Edits to a minibinder against a bacterial amidohydrolase-related domain-containing protein

Target sequence: MYSFLEQLNPEHVEAIAALVFMEMLESGFASVGEFHYLHHQQGGQPYENIAETSSRIIAAAKQTGIGLTHLPVFYMQGGLSGEQLSKGQLRFGNNTEQYFRLLEQIENEIQRAPEDYMLGMAPHSLRAVSPEALKEILDSRQLGPVHIHISEQQKEVEDIQNKYGKRPVNG

Starting binder sequence: NRKRLLKLLILFAIMLAFMGQGPGSDYSFSDLMNDPDFIDSFDNGDDSFDFENDNIRISANENDDGSLVTEVELPDGAPVQIIAR

Folding the sequences together gives this model.
């Protein structure tokens, strides 16, 4: 039975990430960029530390000495029309307020890390992030990186053009 | 030991993707691990990896600049991307 993933906790995430980062270093890589979406507990409840799993990735990078660009993914809606998140999306779903609080907490931790660590913003797509929320993100960060996960399906591009009358932003 | 790193990255990305998947999804980690096409691809992978079925897309490929990009995408929007430089 492959249900053991349900028993994995943030300490396991940290240990496994550290193993992977060490293998990256041993293979000649110096840094890792991680689009991070694993925010909440099973069922979608935030951890007591809202940045729990982000902190574990940062800790693994510190333990190994690999450089880190941490890119928390913003996912707020289930589709272009503002559909609610499905149950399968609750573990990575946030509203705008939750996302900015998450970023603030991660930024505080990264300020105490090696100076080459970076925090960016990663709205998932124009399907998953409303135009208004995307504007808030772009207005809030003038110097930080912003990455949008590019849609690989032509239908998603066409749906965005039909709903908003403009092409999606390419990252 | 690039082959070992590739397999570890794929497994790590799959782990993160399915840990982020909530209950009630029709496609599970067990479904992937029992898929003979995935097993054949994973066992025989070398410097790159590309796997796709109706329920998941997984890739690990080196770009021209030497970076190694690992991606997992489930159709319900559980994206994982890890970039080694």
């Amino acid at each position: 039975m492959y249900s053991f993933l349900e028993q994995l906790n943030p300490e396991h995430v940290e240990a496994i990430a550290a193993l992977v980062f060490m293998e990256m270093l041993e293979s000649g890589f110096a840094s890792v960029g991680e689009f991070h979406y694993l925010h909440h507990q099973q069922g979608g409840q935030p951890y007591e530390n809202i940045a729990e799993t982000s902190s574990r990735i940062i800790a693994a990078a510190k333990q190994t000495g690999i450089g880190l660009t941490h890119l928390p993914v913003f996912y707020m809606q289930g589709g272009l029309s503002g559909e609610q998140l499905s149950k399968g999306q609750l573990r990575f779903g946030n509203n705008t307020e939750q996302y900015f609080r998450l970023l603030e907490q991660i930024e505080n931790e990264i300020q105490r890390a090696p100076e080459d660590y970076m925090l960016g913003m990663a709205p998932h797509s124009l399907r998953a992030v409303s135009p208004e929320a995307l504007k808030e993100i772009l207005d809030s960060r003038q110097l930080g990186p912003v990455h949008i996960h590019i849609s690989e399906q032509q239908k998603e591009v066409e749906d965005i053009q039909n709903k908003y009358g403009k092409r999606p932003v390419n990252g | 030991n690039r082959k070992r790193l590739l397999k570890l990255l794929i497994l790590f990305a799959i782990m993160l993707a399915f840990m982020g998947q909530g209950p009630g999804s029709d496609y599970s980690f067990s479904d992937l691990m029992n898929d003979p096409d995935f097993i054949d691809s994973f066992d025989n992978g070398d410097d790159s990896f590309d796997f796709e079925n109706d329920n998941i897309r997984i890739s690990a490929n080196e770009n021209d600049d030497g970076s190694l990009v690992t991606e997992v995408e489930l159709p319900d929007g559980a994206p994982v991307q890890i970039i080694a430089r």

All structures and outcomes described here were predicted computationally, and none was tested experimentally.

Leu9Tyr: predicted binding deteriorated sharply versus the starting design, which remained the current lead. Leu9, in the binder's first helix, had packed against target Val20 and Met24, whereas tyrosine kept only Met24. Its rigid ring probably fitted this nonpolar surface less well than a branched aliphatic side chain.

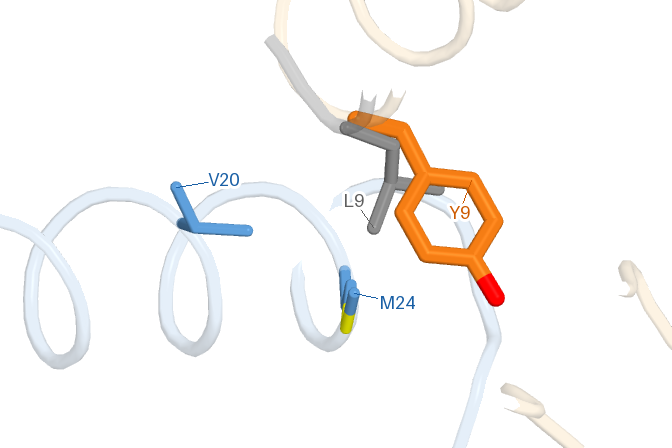
Leu9Tyr near target Val20 and Met24, with the old side chain in gray, the new one in orange and target residues in blue. Here and below, any dashes link polar atoms that lie close in one sampled model; only those that persist from model to model count as bonds in the text.

The Ala84Leu variant was predicted to engage the target far less strongly than the current lead did. Ala84, in the binder's fourth strand, had rested against target Met24 and Phe29. With leucine, no reliable bound arrangement was obtained. Its contacts were therefore unknown, but the site may have had room for only a small side chain.

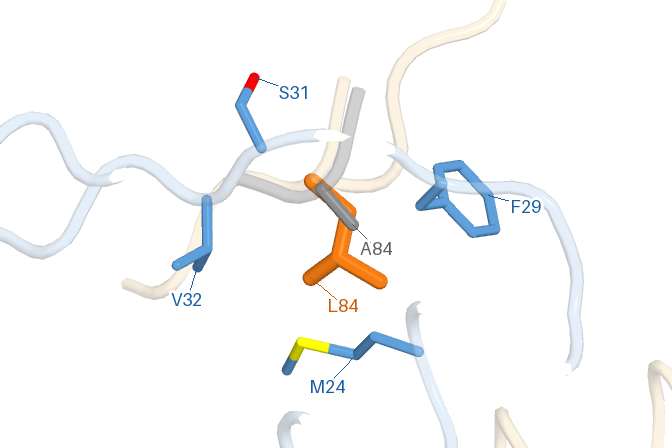
Ala84Leu with target Met24, Phe29, Ser31 and Val32.

With Glu73Lys, predicted binding came out about equal to that of the current lead, and the edit was not kept. Neither residue at this position in the binder's third strand made a persistent target contact, which probably explained why reversing the charge mattered so little.

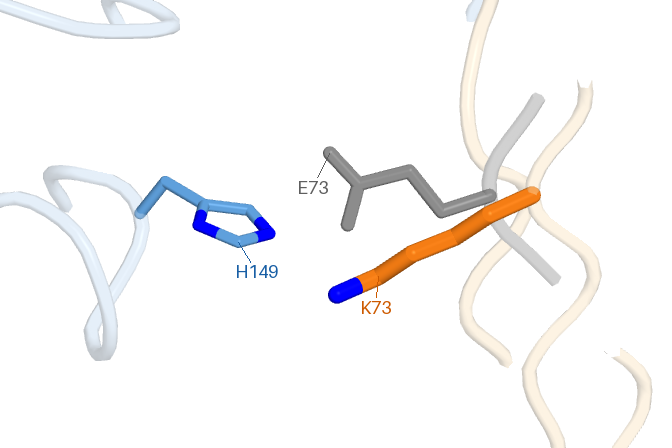
Glu73Lys with target His149.

For Met19Ile, predicted binding was lower than for the current lead. Met19, in the binder's first helix, had packed against target Leu8, Val13 and Leu38, and its backbone had hydrogen-bonded to target Arg91. Isoleucine preserved these interactions except that it exchanged Val13 for target Leu5, while binder Ser30 picked up target Met1. Methionine's longer, flexible chain may have reached into this hydrophobic patch more effectively.

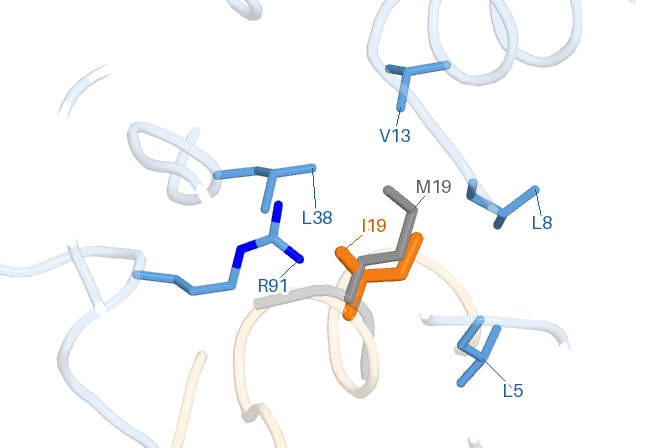
Met19Ile with target Leu5, Leu8, Val13, Leu38 and Arg91.

Phe12Leu appeared to impair predicted binding relative to the current lead. Phe12, also in the binder's first helix, had covered Ile16, Ala17 and Val20 on a target helix. Leucine lost Ala17, and the binder shifted, bringing its Leu8, Leu16 and Ser30 against target Leu19, Val13 and Met1, respectively. These additions apparently did not make up for the broad aromatic ring.

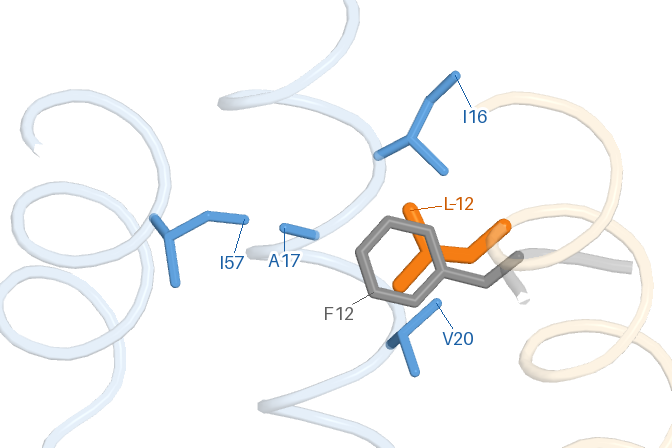
Phe12Leu with target Ile16, Ala17, Val20 and Ile57.

For Phe29Leu, the prediction was essentially no change in binding, and the current lead stood. In the binder's second helix, leucine maintained phenylalanine's packing against target Leu5 and also reached target Met1. An aromatic ring thus seemed dispensable here.

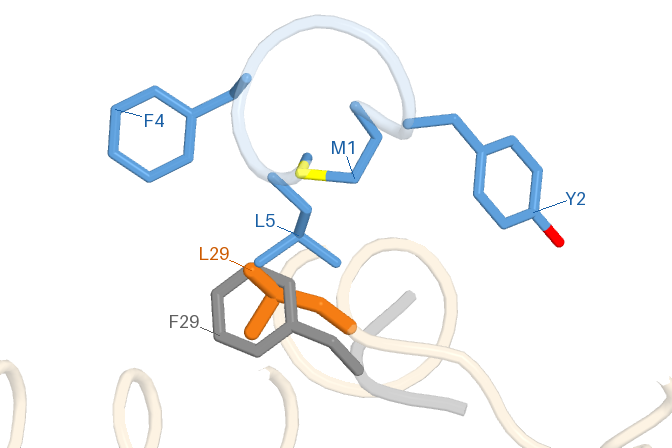
Binder edit Phe29Leu with target Met1, Tyr2, Phe4 and Leu5.

Gln21Leu: predicted binding held steady versus the current lead, and the edit was set aside. Both residues, in the binder's first helix, only grazed target Gly88, so the added hydrophobicity probably had little to act on. Elsewhere, binder Arg2 lost its packing against target Phe29 at no evident cost.

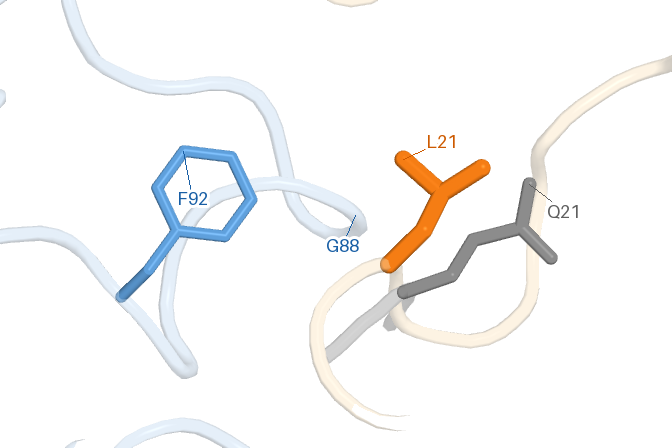
Gln21Leu with target Gly88 and Phe92.

The Leu9Phe + Phe18Leu variant was predicted to engage the target much less strongly than the current lead did. Within the binder's first helix, Phe9 kept target Met24 but lost Val20, as tyrosine had, while position 18 only brushed target Leu5 before and after. Binder Pro79 gained target His149, and binder Arg2 lost target Phe29. The parallel with Leu9Tyr suggested that a ring fitted poorly at position 9, although the two edits were not separated.

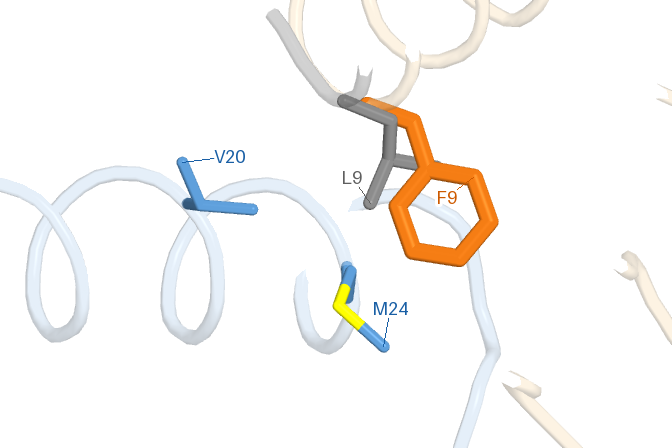
Leu9Phe with target Val20 and Met24.

With Phe29Ile, predicted binding came out level with the current lead, which was retained. Isoleucine preserved the contact with target Leu5, and binder Leu16 gained packing against target Leu38. Together with Phe29Leu, this suggested that binder position 29 accepted hydrophobic side chains of several shapes.

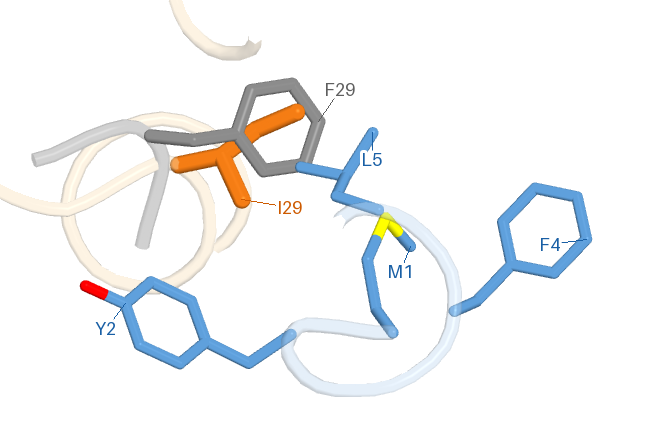
Binder edit Phe29Ile with target Met1, Tyr2, Phe4 and Leu5.

For Arg4Leu + Leu16Glu, predicted binding was about the same as for the current lead, and neither edit was kept. Both lay in the binder's first helix. Leu4 still packed against target Glu23 but could not form arginine's salt bridge with it. Leu16 had only skimmed target Glu34 and Leu38, and its replacement put a negative charge near Glu34. Both changes looked electrostatically unfavorable, so the contacts did not explain the neutral result.

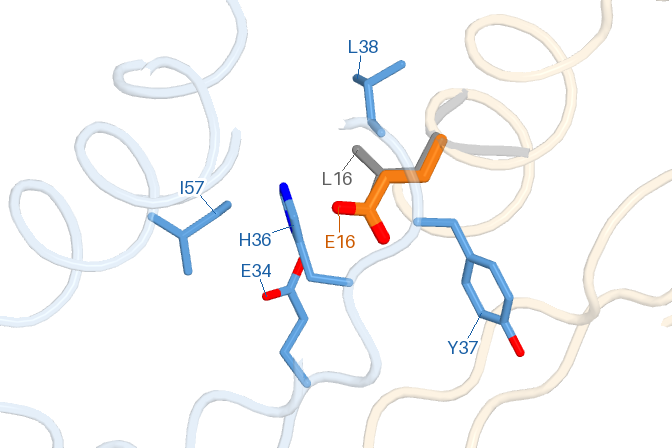
Leu16Glu with target Glu34, His36, Tyr37, Leu38 and Ile57.

Pro79Glu appeared to improve predicted binding, and this variant became the current lead. Pro79, in the binder's fourth strand, had packed against target His124. Glutamate instead packed against target Tyr37 and His149 and hydrogen-bonded to both His124 and His149. A polar acceptor plausibly suited these histidines, and removing proline also freed a backbone amide, which may have helped the strand settle.

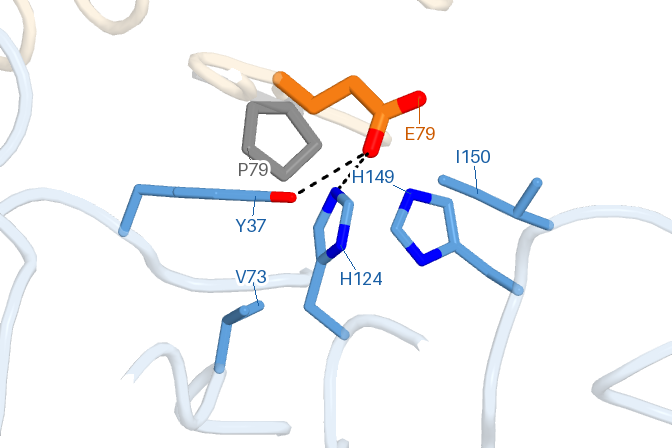
Pro79Glu with target Tyr37, Val73, His124, His149 and Ile150.

For Phe12Met, the prediction was reduced binding relative to the current lead, now carrying Glu79. Methionine still contacted target Ile16, Ala17 and Val20, and binder Ile83 gained target Phe35, so lost partners could not account for the decline. Since leucine had also fared worse, phenylalanine's flat, rigid ring probably covered this surface better than either nonaromatic chain.

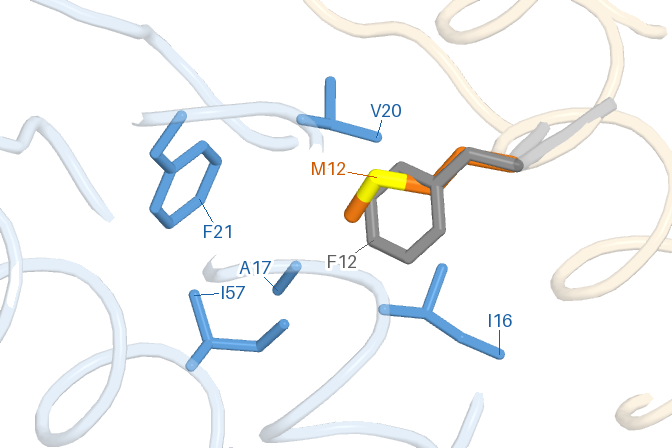
Phe12Met with target Ile16, Ala17, Val20, Phe21 and Ile57.

Gly20Ala + Ala78Val: predicted binding improved over the current lead, and both edits were carried forward. Gly20, in the binder's first helix, had lain in marginal contact with target Leu38, Gly88, Arg91 and Phe92, whereas alanine packed against target Tyr37. In the fourth strand, Val78 maintained alanine's contact with target Phe92. Binder Val80 gained target Tyr37, while binder Glu79 and Ala84 lost their packing against target Tyr37 and Met24, respectively. Alanine generally favors helices and valine strands, so local stabilization may have accompanied the added nonpolar surface, but neither edit could be credited individually.

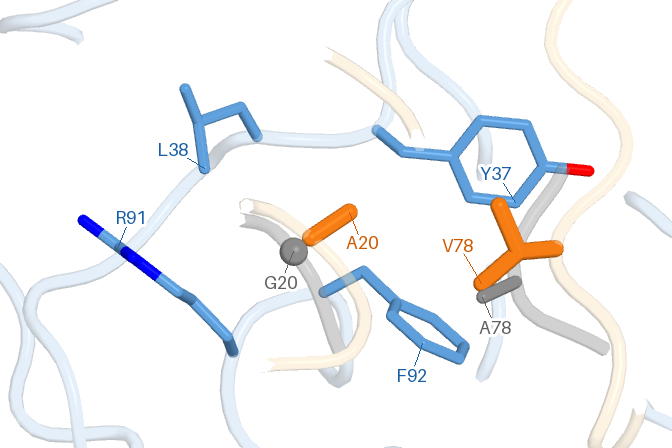
Gly20Ala + Ala78Val with target Tyr37, Leu38, Arg91 and Phe92.

The Ser30Ile + Val80Phe variant was predicted to engage the target about as strongly as the current lead did, and was not adopted. In the binder's second helix, serine's faint touch on target Tyr2 gave way to no persistent contact. In the fourth strand, Phe80 kept target Tyr37 and added Glu34. Binder Asn1 also hydrogen-bonded to the backbone of target Glu26, while binder Glu79 packed against target His124 and formed a salt bridge with target Arg127. Why these additions brought no net gain was unclear.

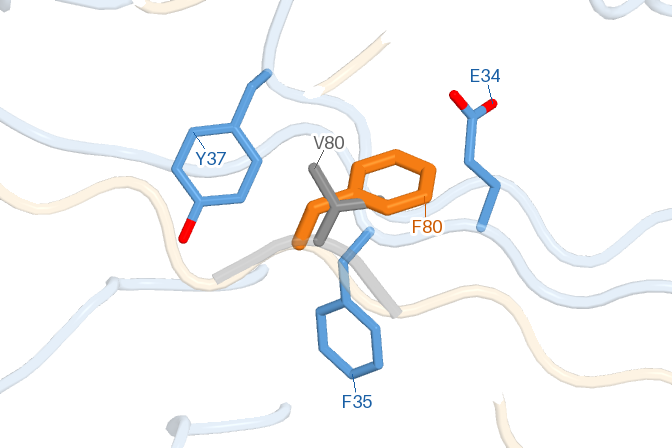
Val80Phe with target Glu34, Phe35 and Tyr37.

With Ala20Ser, predicted binding came out about equal to that of the current lead, so alanine stayed. Serine preserved the packing against target Tyr37 and added a hydrogen bond to the backbone of target Leu38, while binder Gly22 regained a backbone hydrogen bond with target Gly88. The cost of shedding water from the hydroxyl, or serine's weaker helix preference, may have offset these bonds.

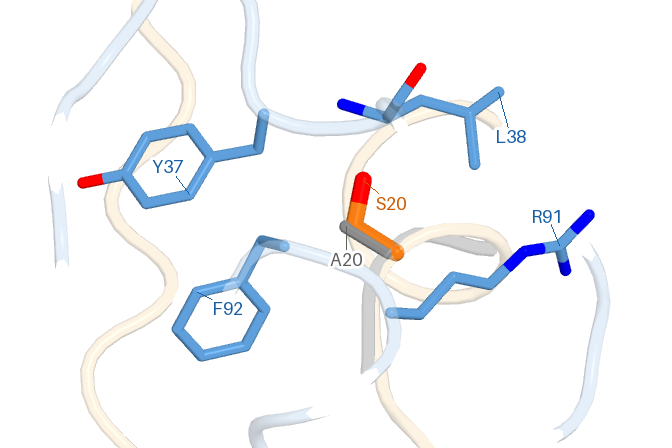
Ala20Ser with target Tyr37, Leu38, Arg91 and Phe92.

The best design overall carried Gly20Ala + Ala78Val + Pro79Glu. It had a confidently modelled interface and was predicted to bind far better than the starting design.

Final binder sequence: NRKRLLKLLILFAIMLAFMAQGPGSDYSFSDLMNDPDFIDSFDNGDDSFDFENDNIRISANENDDGSLVTEVELPDGVEVQIIAR

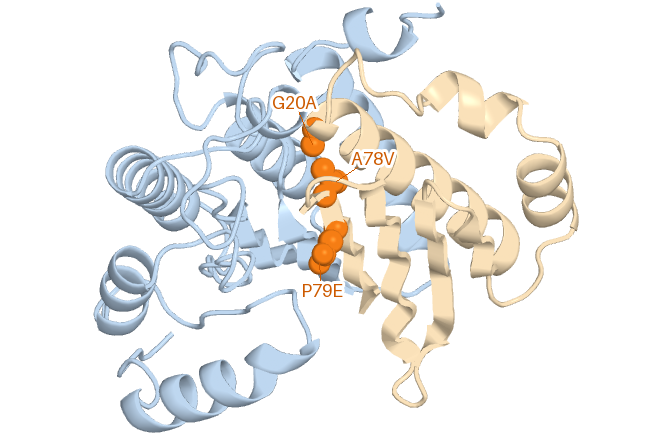
The final complex, with the target in pale blue, the binder in pale orange and the side chains that differ from the start as orange spheres.

Overall, the predictions favored a binder that presented a hydrophobic helix alongside a strand paired with the target. On the helix, they favored leucine at position 9 against target Val20 and Met24, phenylalanine at 12 over target Ile16, Ala17 and Val20, and methionine at 19 among target Leu5, Leu8, Val13 and Leu38. A small residue at 20, alanine or serine, suited target Tyr37.

The strand was anchored by backbone hydrogen bonds from binder Gln81, Ile83 and Arg85 to target Phe35, Gly33, Ala30 and Ser31. Here the predictions favored glutamate at 79 near the target histidines, valine at 78 against target Phe92 (tested only with Ala20), and alanine at 84 against target Phe29. They argued against aromatic rings at binder position 9, leucine or methionine at 12, isoleucine at 19 and a bulky residue such as leucine at 84. Binder positions 21, 29 and 73 tolerated the replacements tried, and extra contacts alone did not reliably improve predicted binding.